# Side-chain swaps in a minibinder against a transcriptional repressor

The target was a transcriptional repressor from the Terrabacteria group.

Target sequence: MKRNTVQKQIILEAIRKLDSHPTVDEVYEEVHELHPSISKVTVYRDLYQLADNHDIQRVMLPGELARYDTRLDHHYHFKCKVCGAIFDINADDVADEAAMDKKVEQKYGFKVDKHDVTFLGICPNCQKKLST

Starting binder: NRKEEIFAEILEIKIRFLYSKDKRERRRLAKEIFDKLDELDEEEQDEIISIMQRVAIIIMNELNQ

Modelled complex:
């Protein structure tokens, strides 16, 4: 009855293993290597359903294909403009989110429901390559 | 041609999906897309999925400002 459950667990494990905020194609390549019977349409459908059910997060960065993340808590991202890699940033490491929202509300009179932060720059690997 | 007609139908539904703000309507439109995908062979499915992803980039850029 619940072959969909096993299939979805395979997809979830692939996302976690990649640890790179994979696209549909990247998830498919990882899944297909060990499970050749799983088609790209199946991966596409399952990723939609998992995100719609809030089992995973769909990450929509400007100009990027949709990417997927098993991490559900609110957090920030960093994109390397050289290699294109996307990293998680714990919001608590770099900001007081409630204070940010409150300051915006106080200074501008908005009611803030959420905010997102994406940093753009050069990752440590690419900085090392450029310096040599 | 039949492939082109199915592709056009899928893309029309995808565009309506991307502009819809009603969660129940979005789920219904998504189901329609998946049903139409099942009418295609694997190579055609791969092609239209790639096209839908690029359409989503264009439309989401417009909707985000």
């Amino acid at each position: 009855m619940k072959r969909n459950t096993v299939q979805k667990q395979i997809i979830l494990e692939a996302i976690r293993k990649l640890d790179s905020h994979p696209t549909v194609d990247e998830v498919y390549e990882e899944v297909h290597e060990l499970h050749p019977s799983i088609s790209k349409v199946t991966v596409y459908r399952d990723l939609y359903q998992l995100a719609d059910n809030h089992d995973i997060q769909r990450v929509m960065l400007p100009g990027e294909l949709a990417r997927y993340d098993t991490r559900l808590d609110h957090h920030y991202h960093f994109k390397c403009k050289v290699c294109g890699a996307i990293f998680d940033i714990n919001a608590d490491d770099v900001a007081d989110e409630a204070a940010m929202d409150k300051k915006v509300e106080q200074k501008y009179g908005f009611k803030v429901d959420k905010h997102d932060v994406t940093f753009l720059g050069i990752c440590p690997n690419c900085q090392k390559k450029l310096s040599t | 041609n039949r492939k082109e007609e199915i592709f056009a139908e899928i893309l029309e539904i995808k565009i309506r999906f991307l502009y819809s703000k009603d969660k129940r309507e979005r789920r219904r439109l998504a189901k329609e897309i998946f049903d139409k995908l099942d009418e295609l062979d694997e190579e055609e499915q791969d092609e239209i999925i790639s096209i839908m992803q690029r359409v989503a980039i264009i439309i989401m850029n417009e909707l985000n400002q």

All structures and binding outcomes here were computed from models of the complex, not measured.

## Around the target's Val41, Tyr44 and Tyr48

The predicted affinity conferred by K14R, F17Y, Q45E and M52H trailed far behind that of the starting design, the initial baseline. The binder's Phe17 had rested on target Tyr48, Gln45 on Val41 and Met52 on Tyr44, which Lys14 also grazed. The mutant could not be placed reliably. Putting an acid and a polar ring against these largely nonpolar side chains may have been costly.

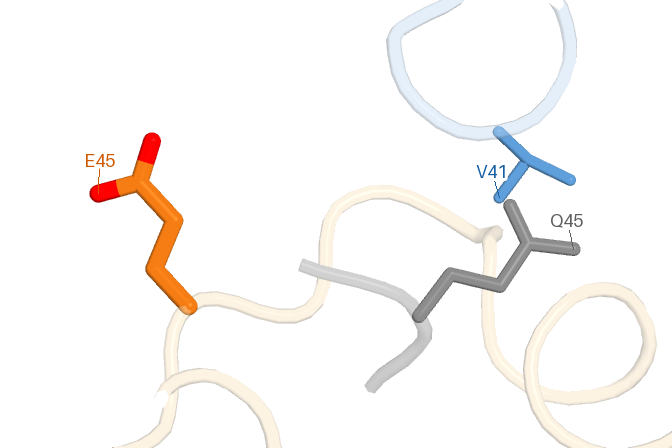
Q45E beside target Val41, with the mutant overlaid on the baseline pose (old side chain gray, new one orange, target residues blue). Only one of the repeated predictions is pictured each time, with dashes for its possible hydrogen bonds; only those that persist from model to model count as bonds in the text.

Predicted binding verdict for F17V, R26K, F34N and D46E: much worse. The binder's Phe34 had lain across target Tyr44, Arg45 and Tyr48, while Phe17 and, faintly, Arg26 met Tyr48, and Asp46 met target Lys40. No dependable pose remained. Losing both aromatic rings seemed a likelier cause than the swaps that preserved charge.

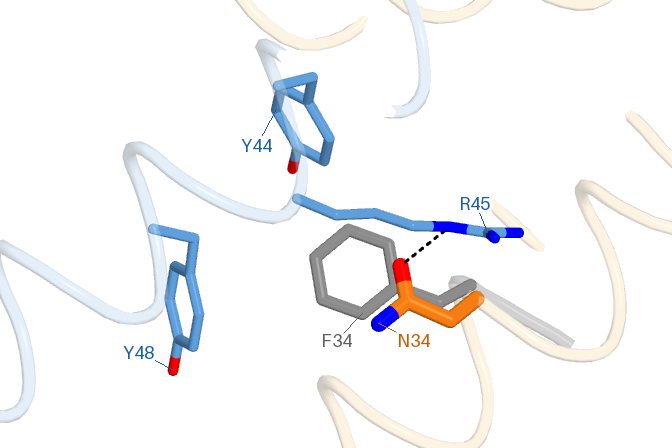
F34N with target Tyr44, Arg45 and Tyr48.

The L37Q and N61Y mutant was expected to be far less able to bind. Leu37, on the binder's second helix, had nestled against target Val41 and Tyr44, whereas Asn61 only skimmed target Pro62 and Gly63. The new contacts were uncertain, but an amide replacing leucine would plausibly shed water without finding hydrogen bonds to compensate.

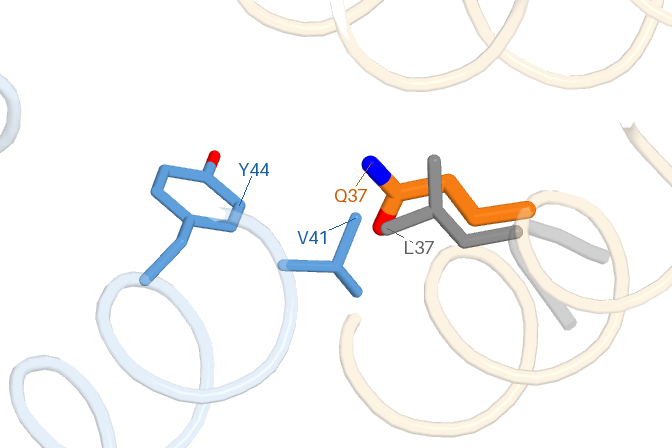
L37Q with target Val41 and Tyr44.

## The polar rim and the tyrosine patch

On a quick pass, E42Q with Q53K seemed to hurt predicted binding. The binder's Glu42 had only brushed target Ser39, and Gln53 had lightly touched target Val24, Asp25 and Leu65. Both swaps made the binder more positive, but such faint contacts did not explain why its position became uncertain.

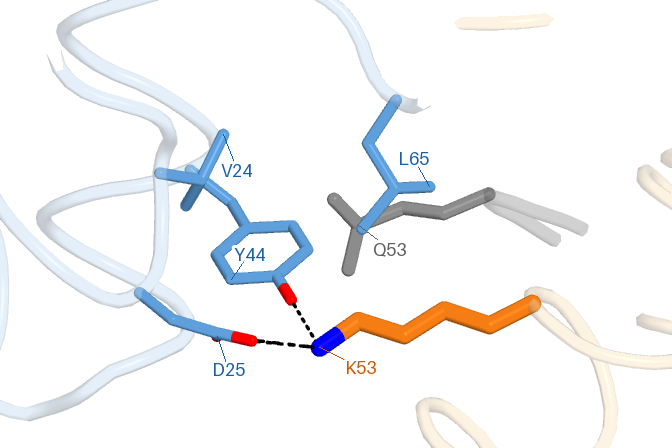
Q53K with target Val24, Asp25, Tyr44 and Leu65.

With R27M and M52W, computed affinity fell far below the baseline's, and no clear pose emerged. The binder's Arg27 had formed a salt bridge with target Asp52, which neutral methionine cannot make. Tryptophan may also have been too bulky where Met52 had met target Tyr44.

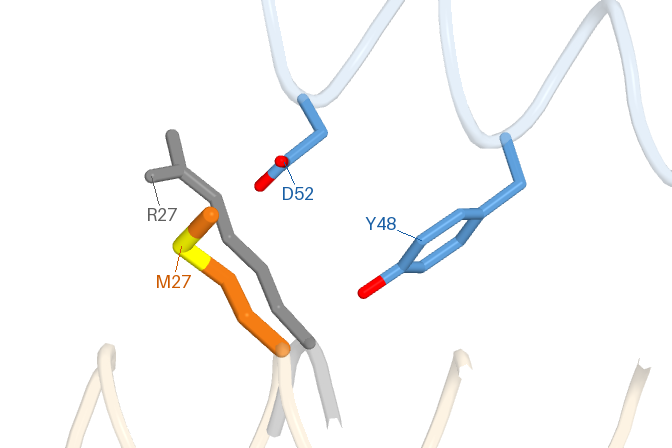
R27M with target Tyr48 and Asp52.

The modelled verdict on F34I and E42K was sharply worsened binding, without a trustworthy pose. Binder Glu42 had been marginal to the interface, so suspicion fell on position 34, where a short, branched isoleucine probably could not span target Tyr44, Arg45 and Tyr48 as the flat ring had. The charge reversal could also have contributed.

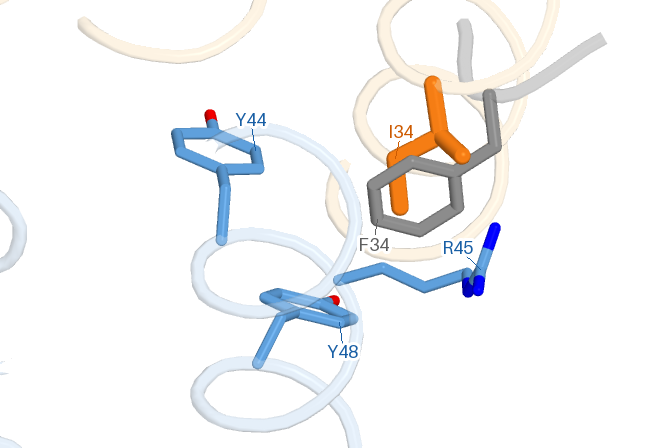
F34I with target Tyr44, Arg45 and Tyr48.

Combining K14L, F34Y, I49N and Q53D was predicted to leave the binder much less able to bind. Its Ile49 had sat against target Lys40, Val41 and Tyr44, a hydrophobic contact that asparagine would suit poorly. Tyrosine kept the ring at 34 but added a hydroxyl, and Lys14 and Gln53 had made only glancing contacts. The mutant had no settled placement, and no single swap could be blamed.

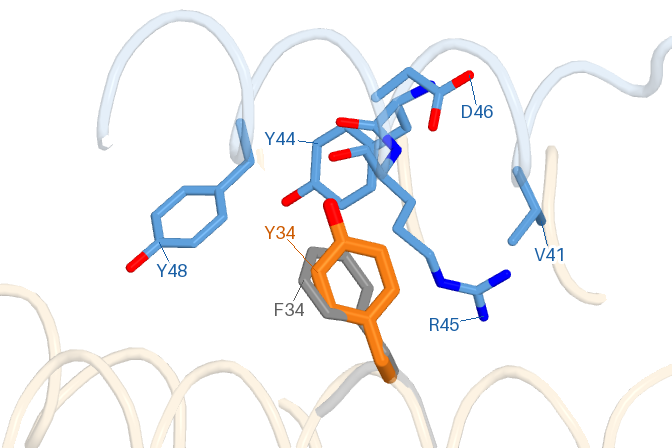
F34Y overlaid on the baseline pose, with target residues including Tyr44, Arg45 and Tyr48.

At a glance, F34L, Q45A, M52H and Q53K seemed to hurt modelled binding badly, leaving the pose unresolved. Leucine offered less surface than Phe34 had given the target's tyrosines, and alanine shortened the side chain that had reached target Val41. Histidine again replaced a greasy neighbour of target Tyr44. Together, the swaps probably thinned the central packing.

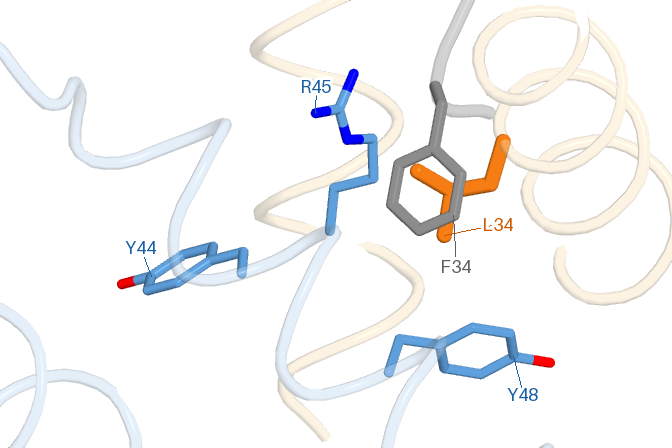
F34L with target Tyr44, Arg45 and Tyr48.

## The target's Met60 to Leu65 stretch and the helical face

The affinity predicted for Q45E with I57R lagged far behind the baseline's. Ile57, on the binder's third helix, had leaned on target Gly63, Glu64 and Leu65, and Gln45 on target Val41. Arginine might look like a partner for Glu64, but no credible pose supported that pairing. Adding charges beside leucine and valine may have outweighed any attraction.

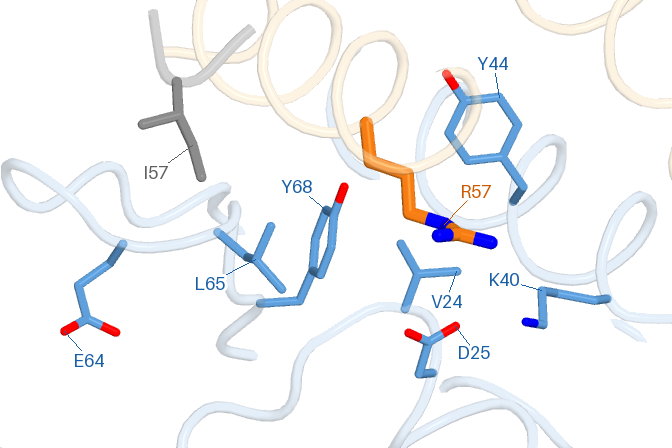
I57R overlaid on the baseline pose, with target residues including Glu64 and Leu65.

Computed binding verdict for K14F and F17W: worse. Binder Trp17 still lay on target Tyr48, but Phe14 found no lasting partner. Elsewhere, binder Gln53 gained packing on target Leu65, and Asn61 hydrogen-bonded to the backbone of target Gly63. However, the binder's Leu37 lost contact with Tyr44, its Asp46 with Lys40 and its Ile49 with Val41. This looked like a poor trade of central contacts for peripheral ones.

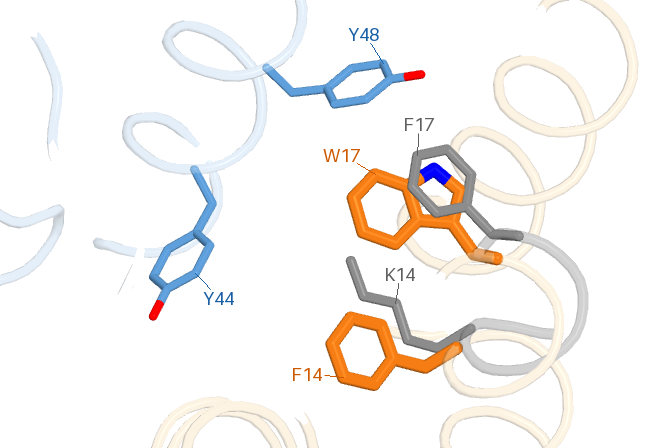
F17W and K14F with target Tyr44 and Tyr48.

The M52L and M60H mutant was expected to be better able to bind, and it became the baseline. Binder Leu52 kept the contact with target Tyr44. His60 settled against the target's own Met60, which the old methionine had hardly reached, and binder Lys14 gained a hydrogen bond to Tyr44. Leucine is nonpolar and less flexible than methionine, which may have steadied the packing, though either swap could have supplied the gain.

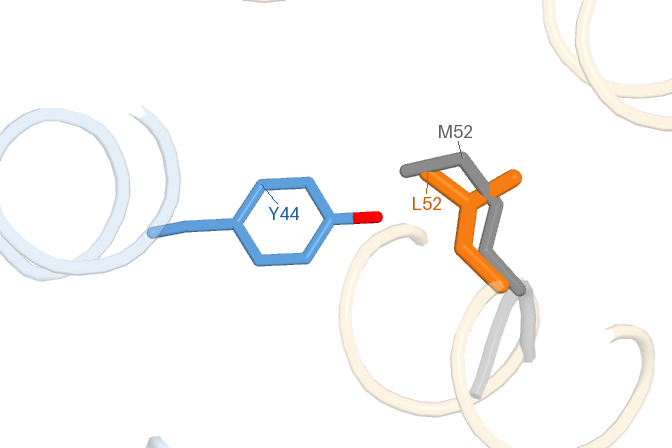
M52L with target Tyr44.

In brief, F17V with Q45Y seemed to hurt predicted binding severely, and the model found no convincing arrangement. Valine probably fell short of target Tyr48, which Phe17 had covered, while tyrosine may have crowded the spot where Gln45 met target Val41.

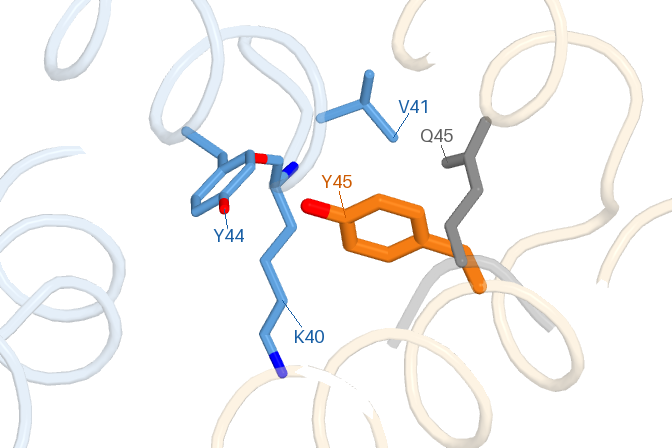
Q45Y with target Lys40, Val41 and Tyr44.

The modelled affinity conferred by K23E and I57V exceeded that of the baseline, and both swaps were carried forward. Binder Val57 retained target Gly63 and Leu65 but gave up Glu64. Position 23 made no persistent target contact before or after. A smaller side chain may have suited the loop, or the charge reversal may have acted indirectly, but the contacts did not explain the gain.

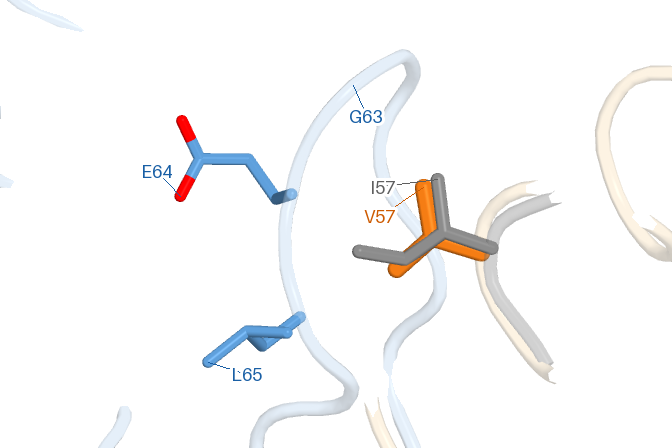
I57V with target Gly63, Glu64 and Leu65.

## The binder's first helix

The predicted verdict on L11I, E12D, F17E and L18G was improved binding, so all four joined the baseline. Only position 17 steadily touched the target: Glu17 still lay against Tyr48 and now hydrogen-bonded to it too. Glutamate can pack with its methylenes while accepting a bond from a tyrosine hydroxyl, making it a plausible but unproven source of the gain. Binder Gln53 also picked up target Leu65, while Lys14 lost its bond to target Tyr44 and Val57 left target Gly63.

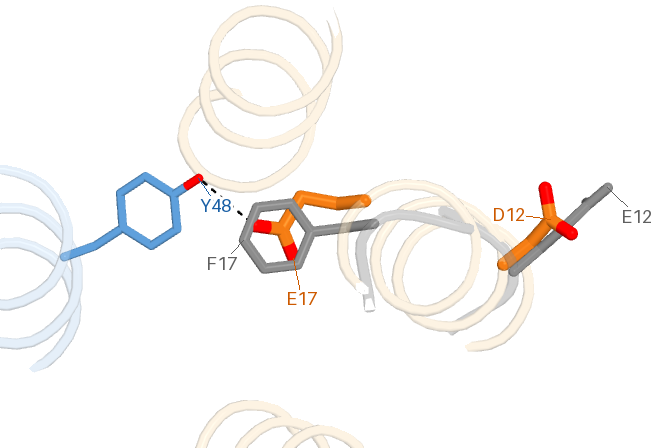
F17E and E12D, shown with target Tyr48.

The I13L and D41N mutant was expected to bind about as well as the baseline, which stayed unchanged. Neither binder position, 13 in the first helix or 41 in a loop, engaged the target consistently before or after, which fitted a neutral result.

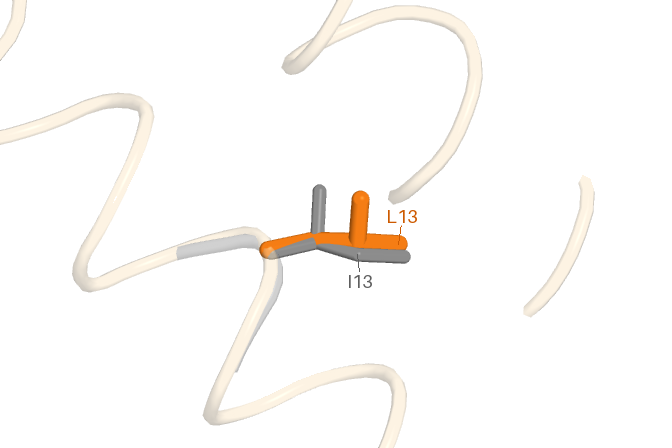
I13L, with no target residue near enough to draw.

## Along the binder's third helix

On a quick reading, Q45L with I49F seemed to damage computed binding heavily. Binder Gln45 and Ile49 had shared target Val41, with Ile49 also reaching Lys40 and Tyr44. The mutant could not be positioned with any certainty. Both new side chains were hydrophobic, suggesting that shape mattered here as well as greasiness.

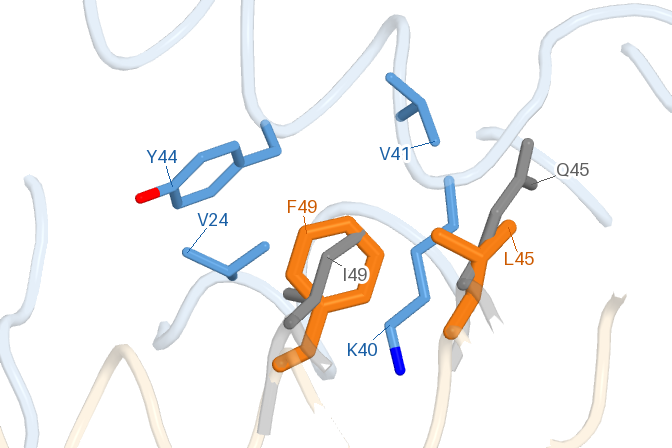
I49F and Q45L with target Val24, Lys40, Val41 and Tyr44.

The predicted affinity with K14L, R26F, V57Y and H60L dropped far below the baseline's, and the pose was undefined. Binder Val57 had touched target Leu65 and His60 target Met60, while Lys14 and Arg26 only grazed the target's tyrosines. Tyr57 may have been too large for the loop, though losing the histidine or the positive charges could also have mattered.

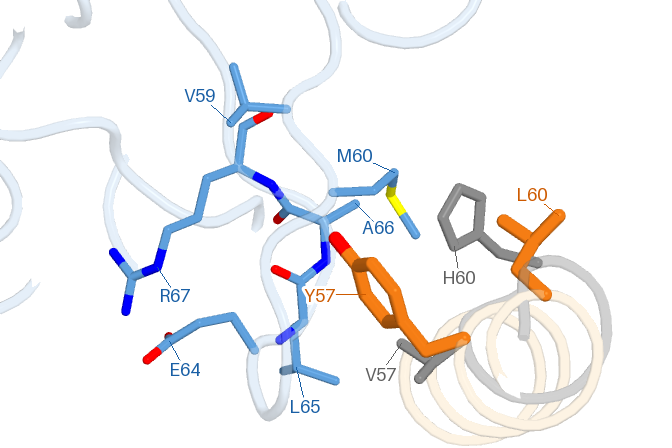
H60L and V57Y overlaid on the baseline pose, with target residues including Met60, Glu64 and Leu65.

## The whole interface

The best design carried L11I, E12D, F17E, L18G, K23E, M52L, I57V and M60H, and was predicted to bind far better than the starting one, with a confidently modelled interface.

Final binder: NRKEEIFAEIIDIKIREGYSKDERERRRLAKEIFDKLDELDEEEQDEIISILQRVAVIIHNELNQ

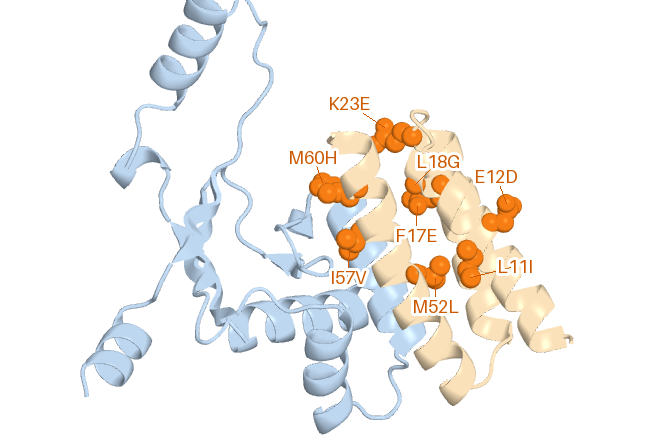
The final complex, with the target pale blue, the binder pale orange and side chains changed from the start as orange spheres.

The predictions favored a closely fitted nonpolar center over the target's Val41, Tyr44 and Tyr48. On the binder, that meant an aromatic Phe34, aliphatic Leu37, Ile49 and Leu52, and a small Ala30, with Gln45 alongside. Every mutant that altered position 34, 37, 45 or 49 fared far worse, although each also carried other swaps.

Around that center, the favored design paired binder Arg27 with target Asp52, Asp38 with target Arg45, and Asp46 with target Lys40. Its Glu17 hydrogen-bonded to target Tyr48, and its Gln53 did so to target Asp25 while resting on Val24 and Leu65. At the target's loop, the models preferred a compact Val57 against Leu65 and His60 against Met60. Some like charges remained close, with binder Glu23 near target Asp52 and binder Asp46 near target Asp25.

With the caution that no swap was tested alone, the predictions argued against replacing Phe34, putting polar side chains at 37, 49 or 52, trimming position 17 to valine, or adding bulk at 45, 49, 52 or 57. They favored keeping the central packing and salt bridges intact while adjusting the edges.